Mutating a nanobody against the RNA polymerase subunit RPABC3

A tryptophan in a loop marked one edge of this site on RPABC3, a subunit shared by RNA polymerases I, II and III, here from a flowering plant. The rest was largely hydrophobic strand surface bordered by charged residues. All structures were computed, and every effect came from comparing predicted interfaces, with nothing measured.

Target sequence: MVDFLFDDIFTIEKVDPDGKKFDKVSRIVAQSEKRGVLLILDVNTEIYPMHEEEKFLMVLSPTLNWSGAPVAGKQGQVEQKSLADKFDYIMHGLLYKMSTAKGKSEYSKEGVKVEVYASFGGLQMMLKGDPTSCTKFKIDQNMFLLIRKLI

Starting nanobody: EVQLQASGGGFVQPGGSLRLSCAASGATSIILGLGWFRQAPGKEREFVSAINWILDGLHYYADSVKGRFTISRDNSKNTVYLQMNSLRAEDTATYYCAWSHRLNFDEDDLYWGQGTQVTVSS

A model of the two together, with the target as the first chain:
Amino acid sequence: MVDFLFDDIFTIEKVDPDGKKFDKVSRIVAQSEKRGVLLILDVNTEIYPMHEEEKFLMVLSPTLNWSGAPVAGKQGQVEQKSLADKFDYIMHGLLYKMSTAKGKSEYSKEGVKVEVYASFGGLQMMLKGDPTSCTKFKIDQNMFLLIRKLI
Amino acid sequence: EVQLQASGGGFVQPGGSLRLSCAASGATSIILGLGWFRQAPGKEREFVSAINWILDGLHYYADSVKGRFTISRDNSKNTVYLQMNSLRAEDTATYYCAWSHRLNFDEDDLYWGQGTQVTVSS
């Protein structure tokens, strides 16, 4: 049994839209097609190149195993499978901020979005979507971010 | 533009077996899961079984079919089978396959194929 905090398929719209600040890191801007979730994410592109129009599956999970039981204090427990075996790129970090944002021309339903901020060893993530897409997040949640390209 | 074709339905006596197939075509790289639902006349559609295409060990079954039905995937990864054994009259329904572009098989996020009829009767 797998208890993901979030998963969606994203398409990369832009890479480094404000220019590069660090040589081996790129900021990607991506959007999910079905739910319209906006993702802005710093990625170590020296080891994991990211290009416009590529699609990827992103997962946010509190644990790396999917056999049902949380791994208490140990990774790679026998019998349990690791998400790391199915994904190409993994970061571990912390959700540190959540806020709401309003649209301009408000009918309140359409204008209300949730913004979620996390840091993965200094690499930043912002995730913005409807409240229904962000129901499992809480501040100070430790989590893994996992990416698998879909081609 | 994923397209699903369900087949393998038919008439069978109680205690018999059938094997349903769901073949996917088109842009199949975005399929993260495939599964089966069924709807009997006058009843709501219900979950039967699903398989996760990313997490190979994850097979899901409704309690009513556990031990009798087995979901599996073809070597080509584009076809899913439902082996139905020890069939009962209450298994009579139209069976639909569905695919998901998310890892969970939430009814609100599924894309549906056409149904195939299964009838279990003497």

Numbering is sequential along each chain, without an antibody scheme, and mutations always refer to the binder. Initially, binder Ile30 and Leu32 in CDR1 lay against target Ile9. In CDR2, Leu55 and Leu58 met target Trp66, and Asp56 formed a salt bridge with target Lys86. In CDR3, Arg102 and Leu103 both engaged target Asp7. This design served as the current lead until another surpassed it.

Round 1 introduced L55Y and H101D, and predicted affinity decreased sharply. Binder Leu55 had rested on target Trp66 and Lys86, and CDR3 His101 on target Lys34. The variant could not be placed with confidence, so neither the bulkier ring nor the new charge could be singled out.

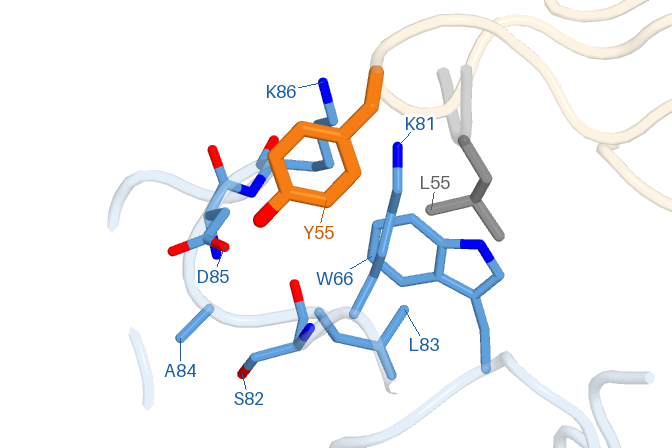
L55Y laid onto the earlier pose near target Trp66 and Lys86, with the old side chain gray, the new one orange and target residues blue. These views use one predicted model apiece and draw its polar contacts as dashes; the discussion ignores those that don't recur across predictions.

With L34M, I54V and H101T in round 2, the binder was predicted to bind more strongly. CDR1 position 34 had no consistent contact either way. In CDR2, Ile54 had leaned on target Arg148, whereas the smaller valine only grazed target Leu57, Lys86 and Arg148. Thr101 exchanged target Lys34 for Ile9, a plausible partner for its methyl group. Credit could not be divided, and all three mutations went into the current lead.

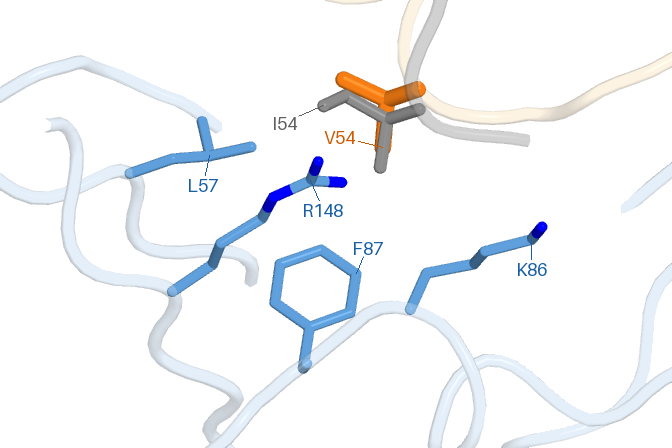
I54V beside target Leu57, Lys86, Phe87 and Arg148.

Round 3 evaluated S29F, L32T and L103F, and modelled binding was far weaker than the current lead's. CDR1 Ser29 had only brushed target Leu150 and Ile151, but binder Leu32 had covered target Ile9 and Leu57, and binder Leu103 had nestled among target Phe4, Asp7 and Leu57. No reliable pose emerged, perhaps because two leucines on the same hydrophobic patch changed together.

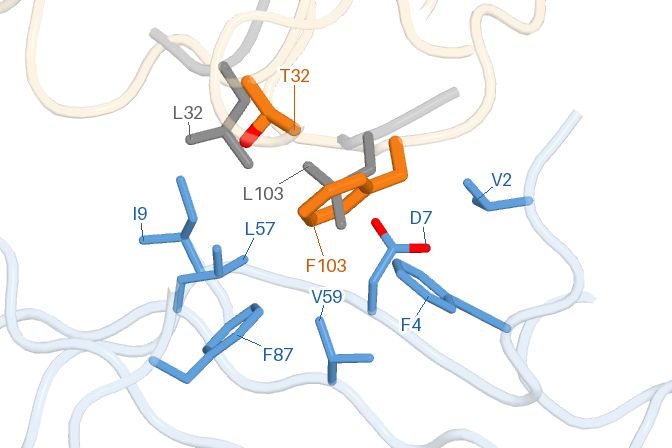
L103F and L32T near target Phe4, Asp7, Ile9 and Leu57.

In round 4, S29F with L103F was predicted to be a strongly affinity-reducing change. Phe29 settled against target Lys55, Leu150 and Ile151, while Phe103 kept the leucine's contacts and added target Val59. However, binder Leu55 lost target Phe4, which it touched in the current lead, and binder Leu58 lost target Trp66. The ring at 103 may have displaced CDR2, though it was not tested alone.

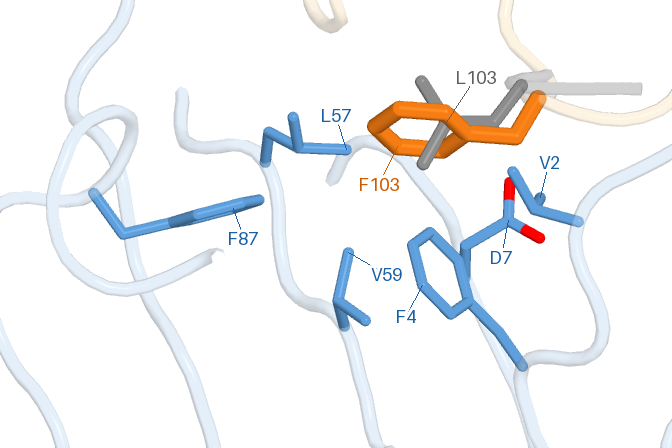
L103F among target Phe4, Asp7, Leu57 and Val59.

Round 5 combined L32M, L58D and L103D, and the predicted interaction suffered badly, leaving no dependable pose. All three leucines had covered hydrophobic target side chains. An aspartate at 103 would plausibly be costly to bury and be repelled by target Asp7, but the other mutations could also have contributed.

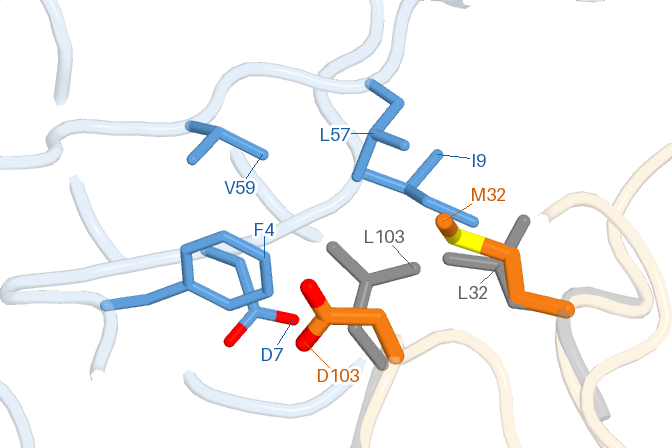
L103D and L32M laid onto the earlier pose near target Phe4, Asp7, Ile9 and Leu57.

Round 6 set S29I and D56G against the current lead, and the variant was expected to bind much more weakly. Glycine gave up the salt bridge to target Lys86, and the binder shifted, bringing Ile29 onto target Lys34. New hydrogen bonds formed to target Arg148 and Phe4, but binder Thr101 left target Ile9 and binder Arg102 no longer packed against target Asp7. The salt bridge may have helped hold the orientation.

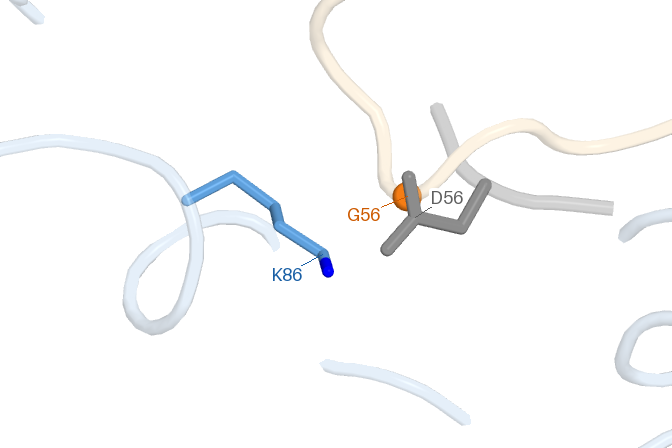
D56G beside target Lys86.

After L32D, L55F and Y111W in round 7, computed affinity fell steeply. The original binder residues had touched target Ile9 and Leu57, Phe4 and Trp66, and Lys34, respectively, the last from CDR3. The model found no convincing arrangement. A charge on the hydrophobic strand surface was one likely problem, and the larger rings were possible ones.

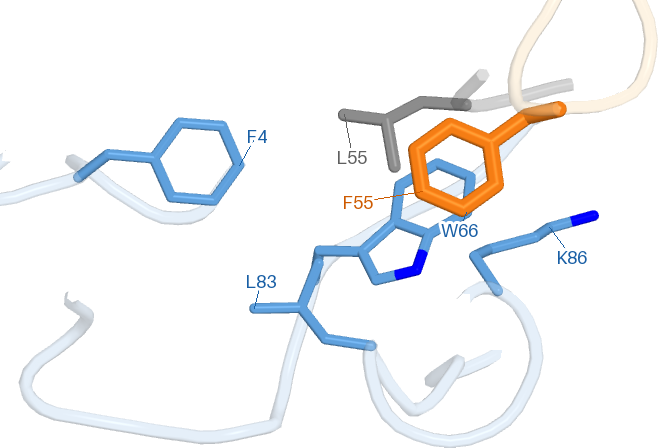
L55F laid onto the earlier pose near target Phe4, Trp66 and Lys86.

Carrying L32Y, L58S and R102I in round 8, the binder was predicted to bind far less strongly. Arg102 had made a salt bridge and a hydrogen bond with target Asp7, despite lying near the like-charged target Arg35. Isoleucine could supply neither, tyrosine added bulk by target Ile9, and serine offered target Trp66 little nonpolar surface. With the pose uncertain, the cause stayed unresolved.

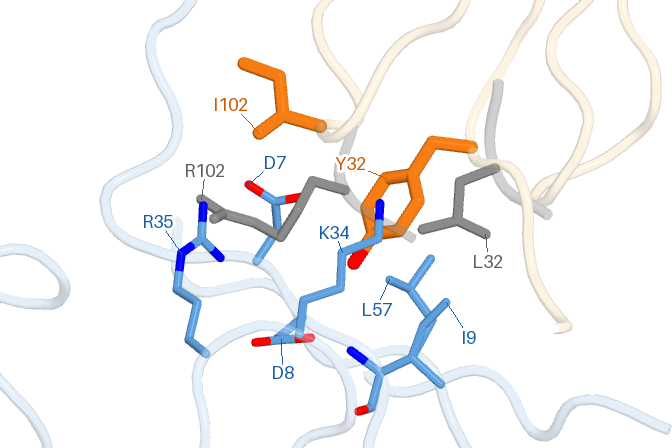
L32Y and R102I near target Asp7, Ile9, Arg35 and Leu57.

Round 9 tested L32I and L110A, and modelled binding was about as strong as that of the current lead, which was retained. Ile32 kept target Ile9, although both it and binder Leu103 lost target Leu57. CDR3 position 110 only skimmed target Lys34 before and after. A similarly sized aliphatic residue apparently sufficed at 32.

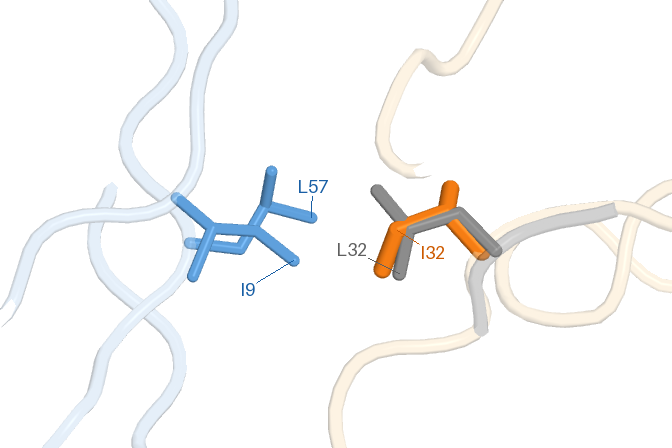
L32I beside target Ile9 and Leu57.

In round 10, S29M, V54W and D108Y together were predicted to reduce affinity. Trp54 spread across target Leu57, Lys86, Phe87 and Arg148, far beyond the valine's light touch. Met29 met target Ile151, and CDR3 position 108 remained marginal. Binder Asp56 gained a salt bridge to target Lys81, while binder Asp109 lost its backbone hydrogen bond to target Lys34. These mostly added contacts did not explain the decline.

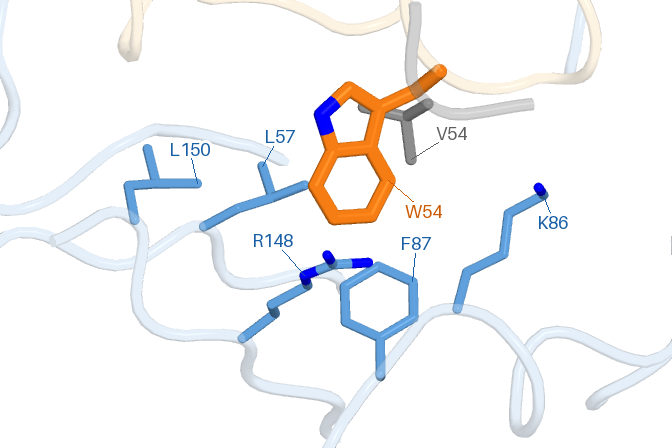
V54W among target Leu57, Lys86, Phe87 and Arg148.

Round 11 paired L55Y with D56W, and the computed interaction suffered severely. No trustworthy pose remained. Adjacent large rings replaced the leucine on target Phe4 and Trp66 and the aspartate paired with target Lys86, so crowding and lost charge pairing were both plausible causes.

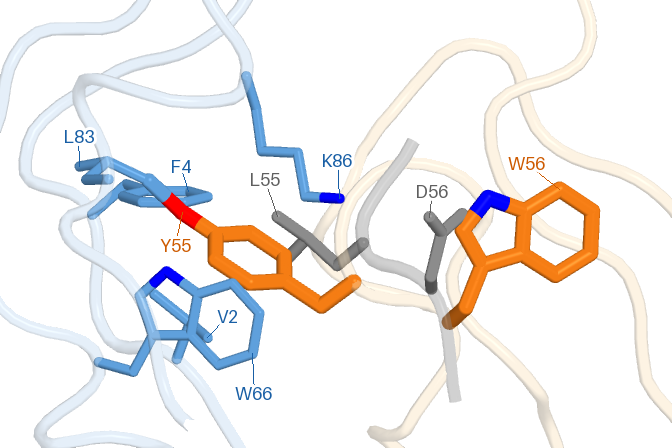
L55Y and D56W near target Phe4, Trp66 and Lys86.

Round 12 compared L58E and D109K with the current lead, and predicted binding was much weaker. Glu58 still met target Trp66 and added Ala69. In CDR3, Lys109 lost the backbone hydrogen bond to target Lys34, and binder Arg102 lost its salt bridge to target Asp7. A positive charge near target Lys34 and Arg35 may have unsettled that loop, although the glutamate could not be cleared.

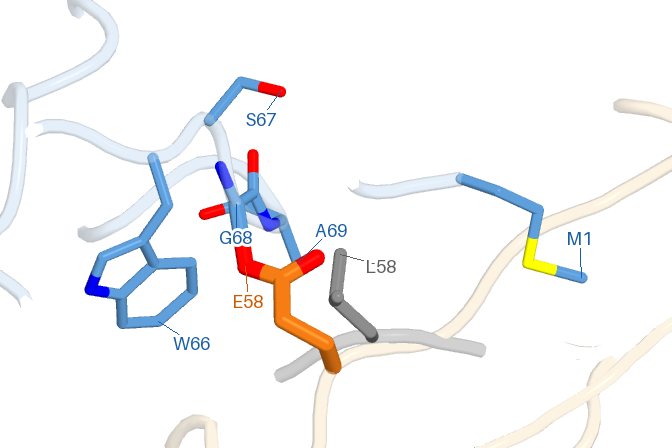
L58E near target Trp66 and Ala69.

With L55Y and L58Y in round 13, predicted affinity dropped heavily and the binder's placement was uncertain. Both leucines had rested on target Trp66. Aromatic rings can stack on tryptophan, but this edge may have lacked room for them.

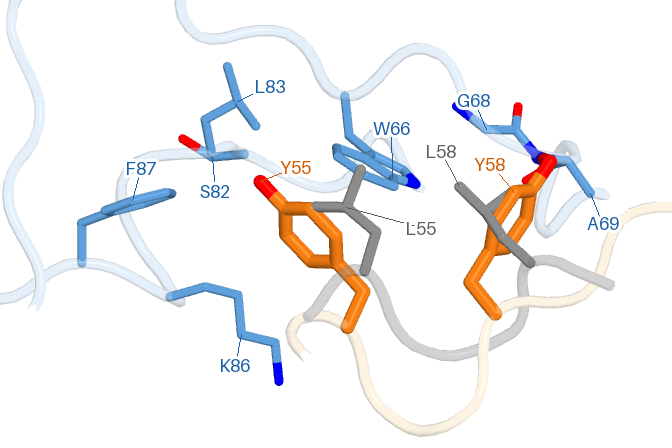
L55Y and L58Y near target Trp66 and Lys86.

Given S29F, L32I and L110A in round 14, the binder was expected to bind about as strongly as the current lead, which stayed. Phe29 reached target Lys55 and Ile151, Ile32 again held Ile9 without Leu57, and Ala110 had no lasting contact. Comparison with round 9 showed S29F to be roughly neutral here, which pointed to L103F as the likelier liability in round 4.

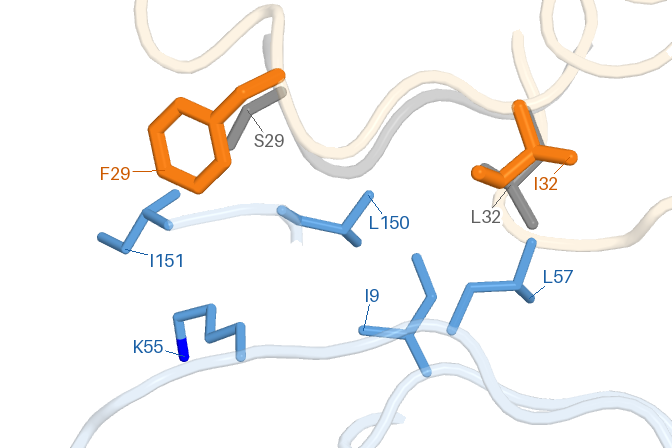
S29F and L32I near target Ile9, Lys55, Leu57 and Ile151.

Round 15 evaluated L32I and L58A, and modelled binding roughly matched the current lead without replacing it. Ile32 behaved as before, and alanine still touched target Trp66, suggesting that position 58 did not need a full leucine. Binder Asp109 lost its hydrogen bond to target Lys34, so that bond appeared dispensable.

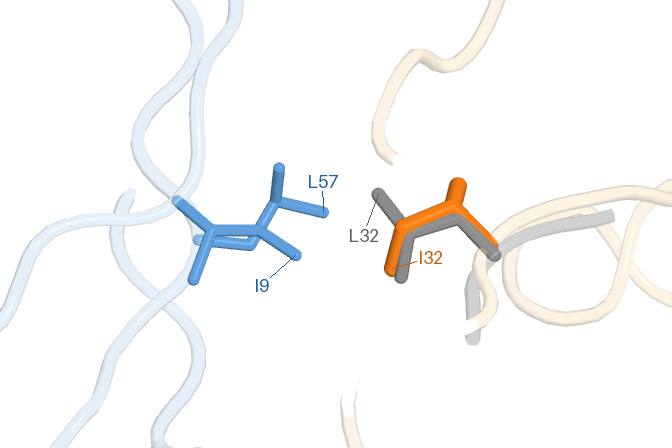
L32I next to target Ile9 and Leu57.

In round 16, S29F with I30L was predicted to be an affinity-enhancing change. Unlike the serine, Phe29 lay against target Ile9, Glu33, Lys55 and Leu150. Leu30 kept target Ile9 and added Glu33, while binder Thr101 moved from target Ile9 to Lys34 and binder Val54 settled on target Phe87. Since S29F had been neutral in round 14, the leucine may have helped seat the ring, though I30L was never tried alone. Both mutations entered the current lead.

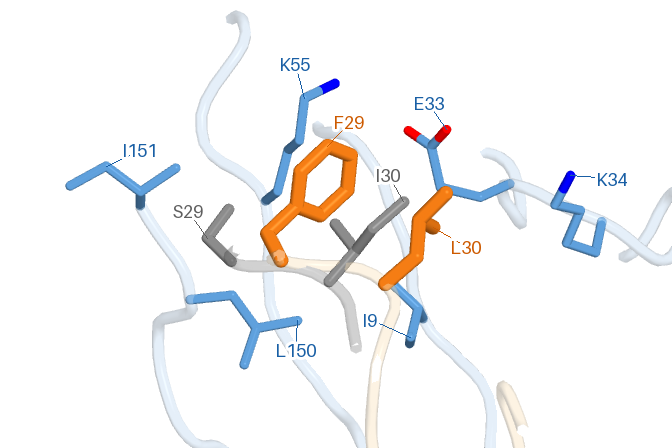
S29F and I30L among target Ile9, Glu33, Lys55 and Leu150.

That design, carrying S29F, I30L, L34M, I54V and H101T, was the best overall. It was predicted to bind far better than the starting nanobody, with moderate confidence in the interface.

Final nanobody: EVQLQASGGGFVQPGGSLRLSCAASGATFLILGMGWFRQAPGKEREFVSAINWVLDGLHYYADSVKGRFTISRDNSKNTVYLQMNSLRAEDTATYYCAWSTRLNFDEDDLYWGQGTQVTVSS

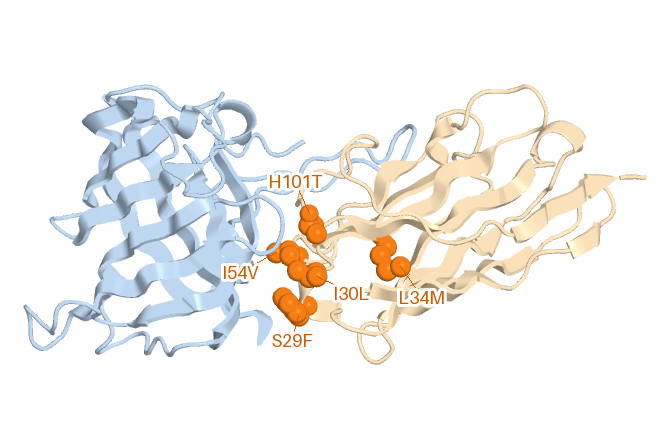
The final complex, with the target pale blue, the binder pale orange and side chains that differ from the start as orange spheres.

The predictions favored hydrophobic cover around target Ile9, from binder Phe29 and Leu30 together with leucine or isoleucine at 32. They favored leucine at binder 103, against target Phe4 and Leu57 with a backbone hydrogen bond to Asp7, and leucine at binder 55, against target Phe4 and Trp66. Binder Asp56 supplied the negative charge for target Lys86, leucine or alanine served at 58, and the modestly sized Val54 and Thr101 accompanied a predicted gain. Binder Arg102 stayed against target Arg35, but its salt bridge to Asp7 was absent from the final model.

The predictions argued against aromatic rings at binder 55 and 103, charged or polar residues at 32 and 58, aspartate at 103, lysine at 109 and the loss of Asp56. Each was tested only alongside other mutations, so these cautions remain inferences. Overall, the models favored closely fitting nonpolar side chains and a preserved salt bridge to target Lys86, while extra contacts alone did not reliably help.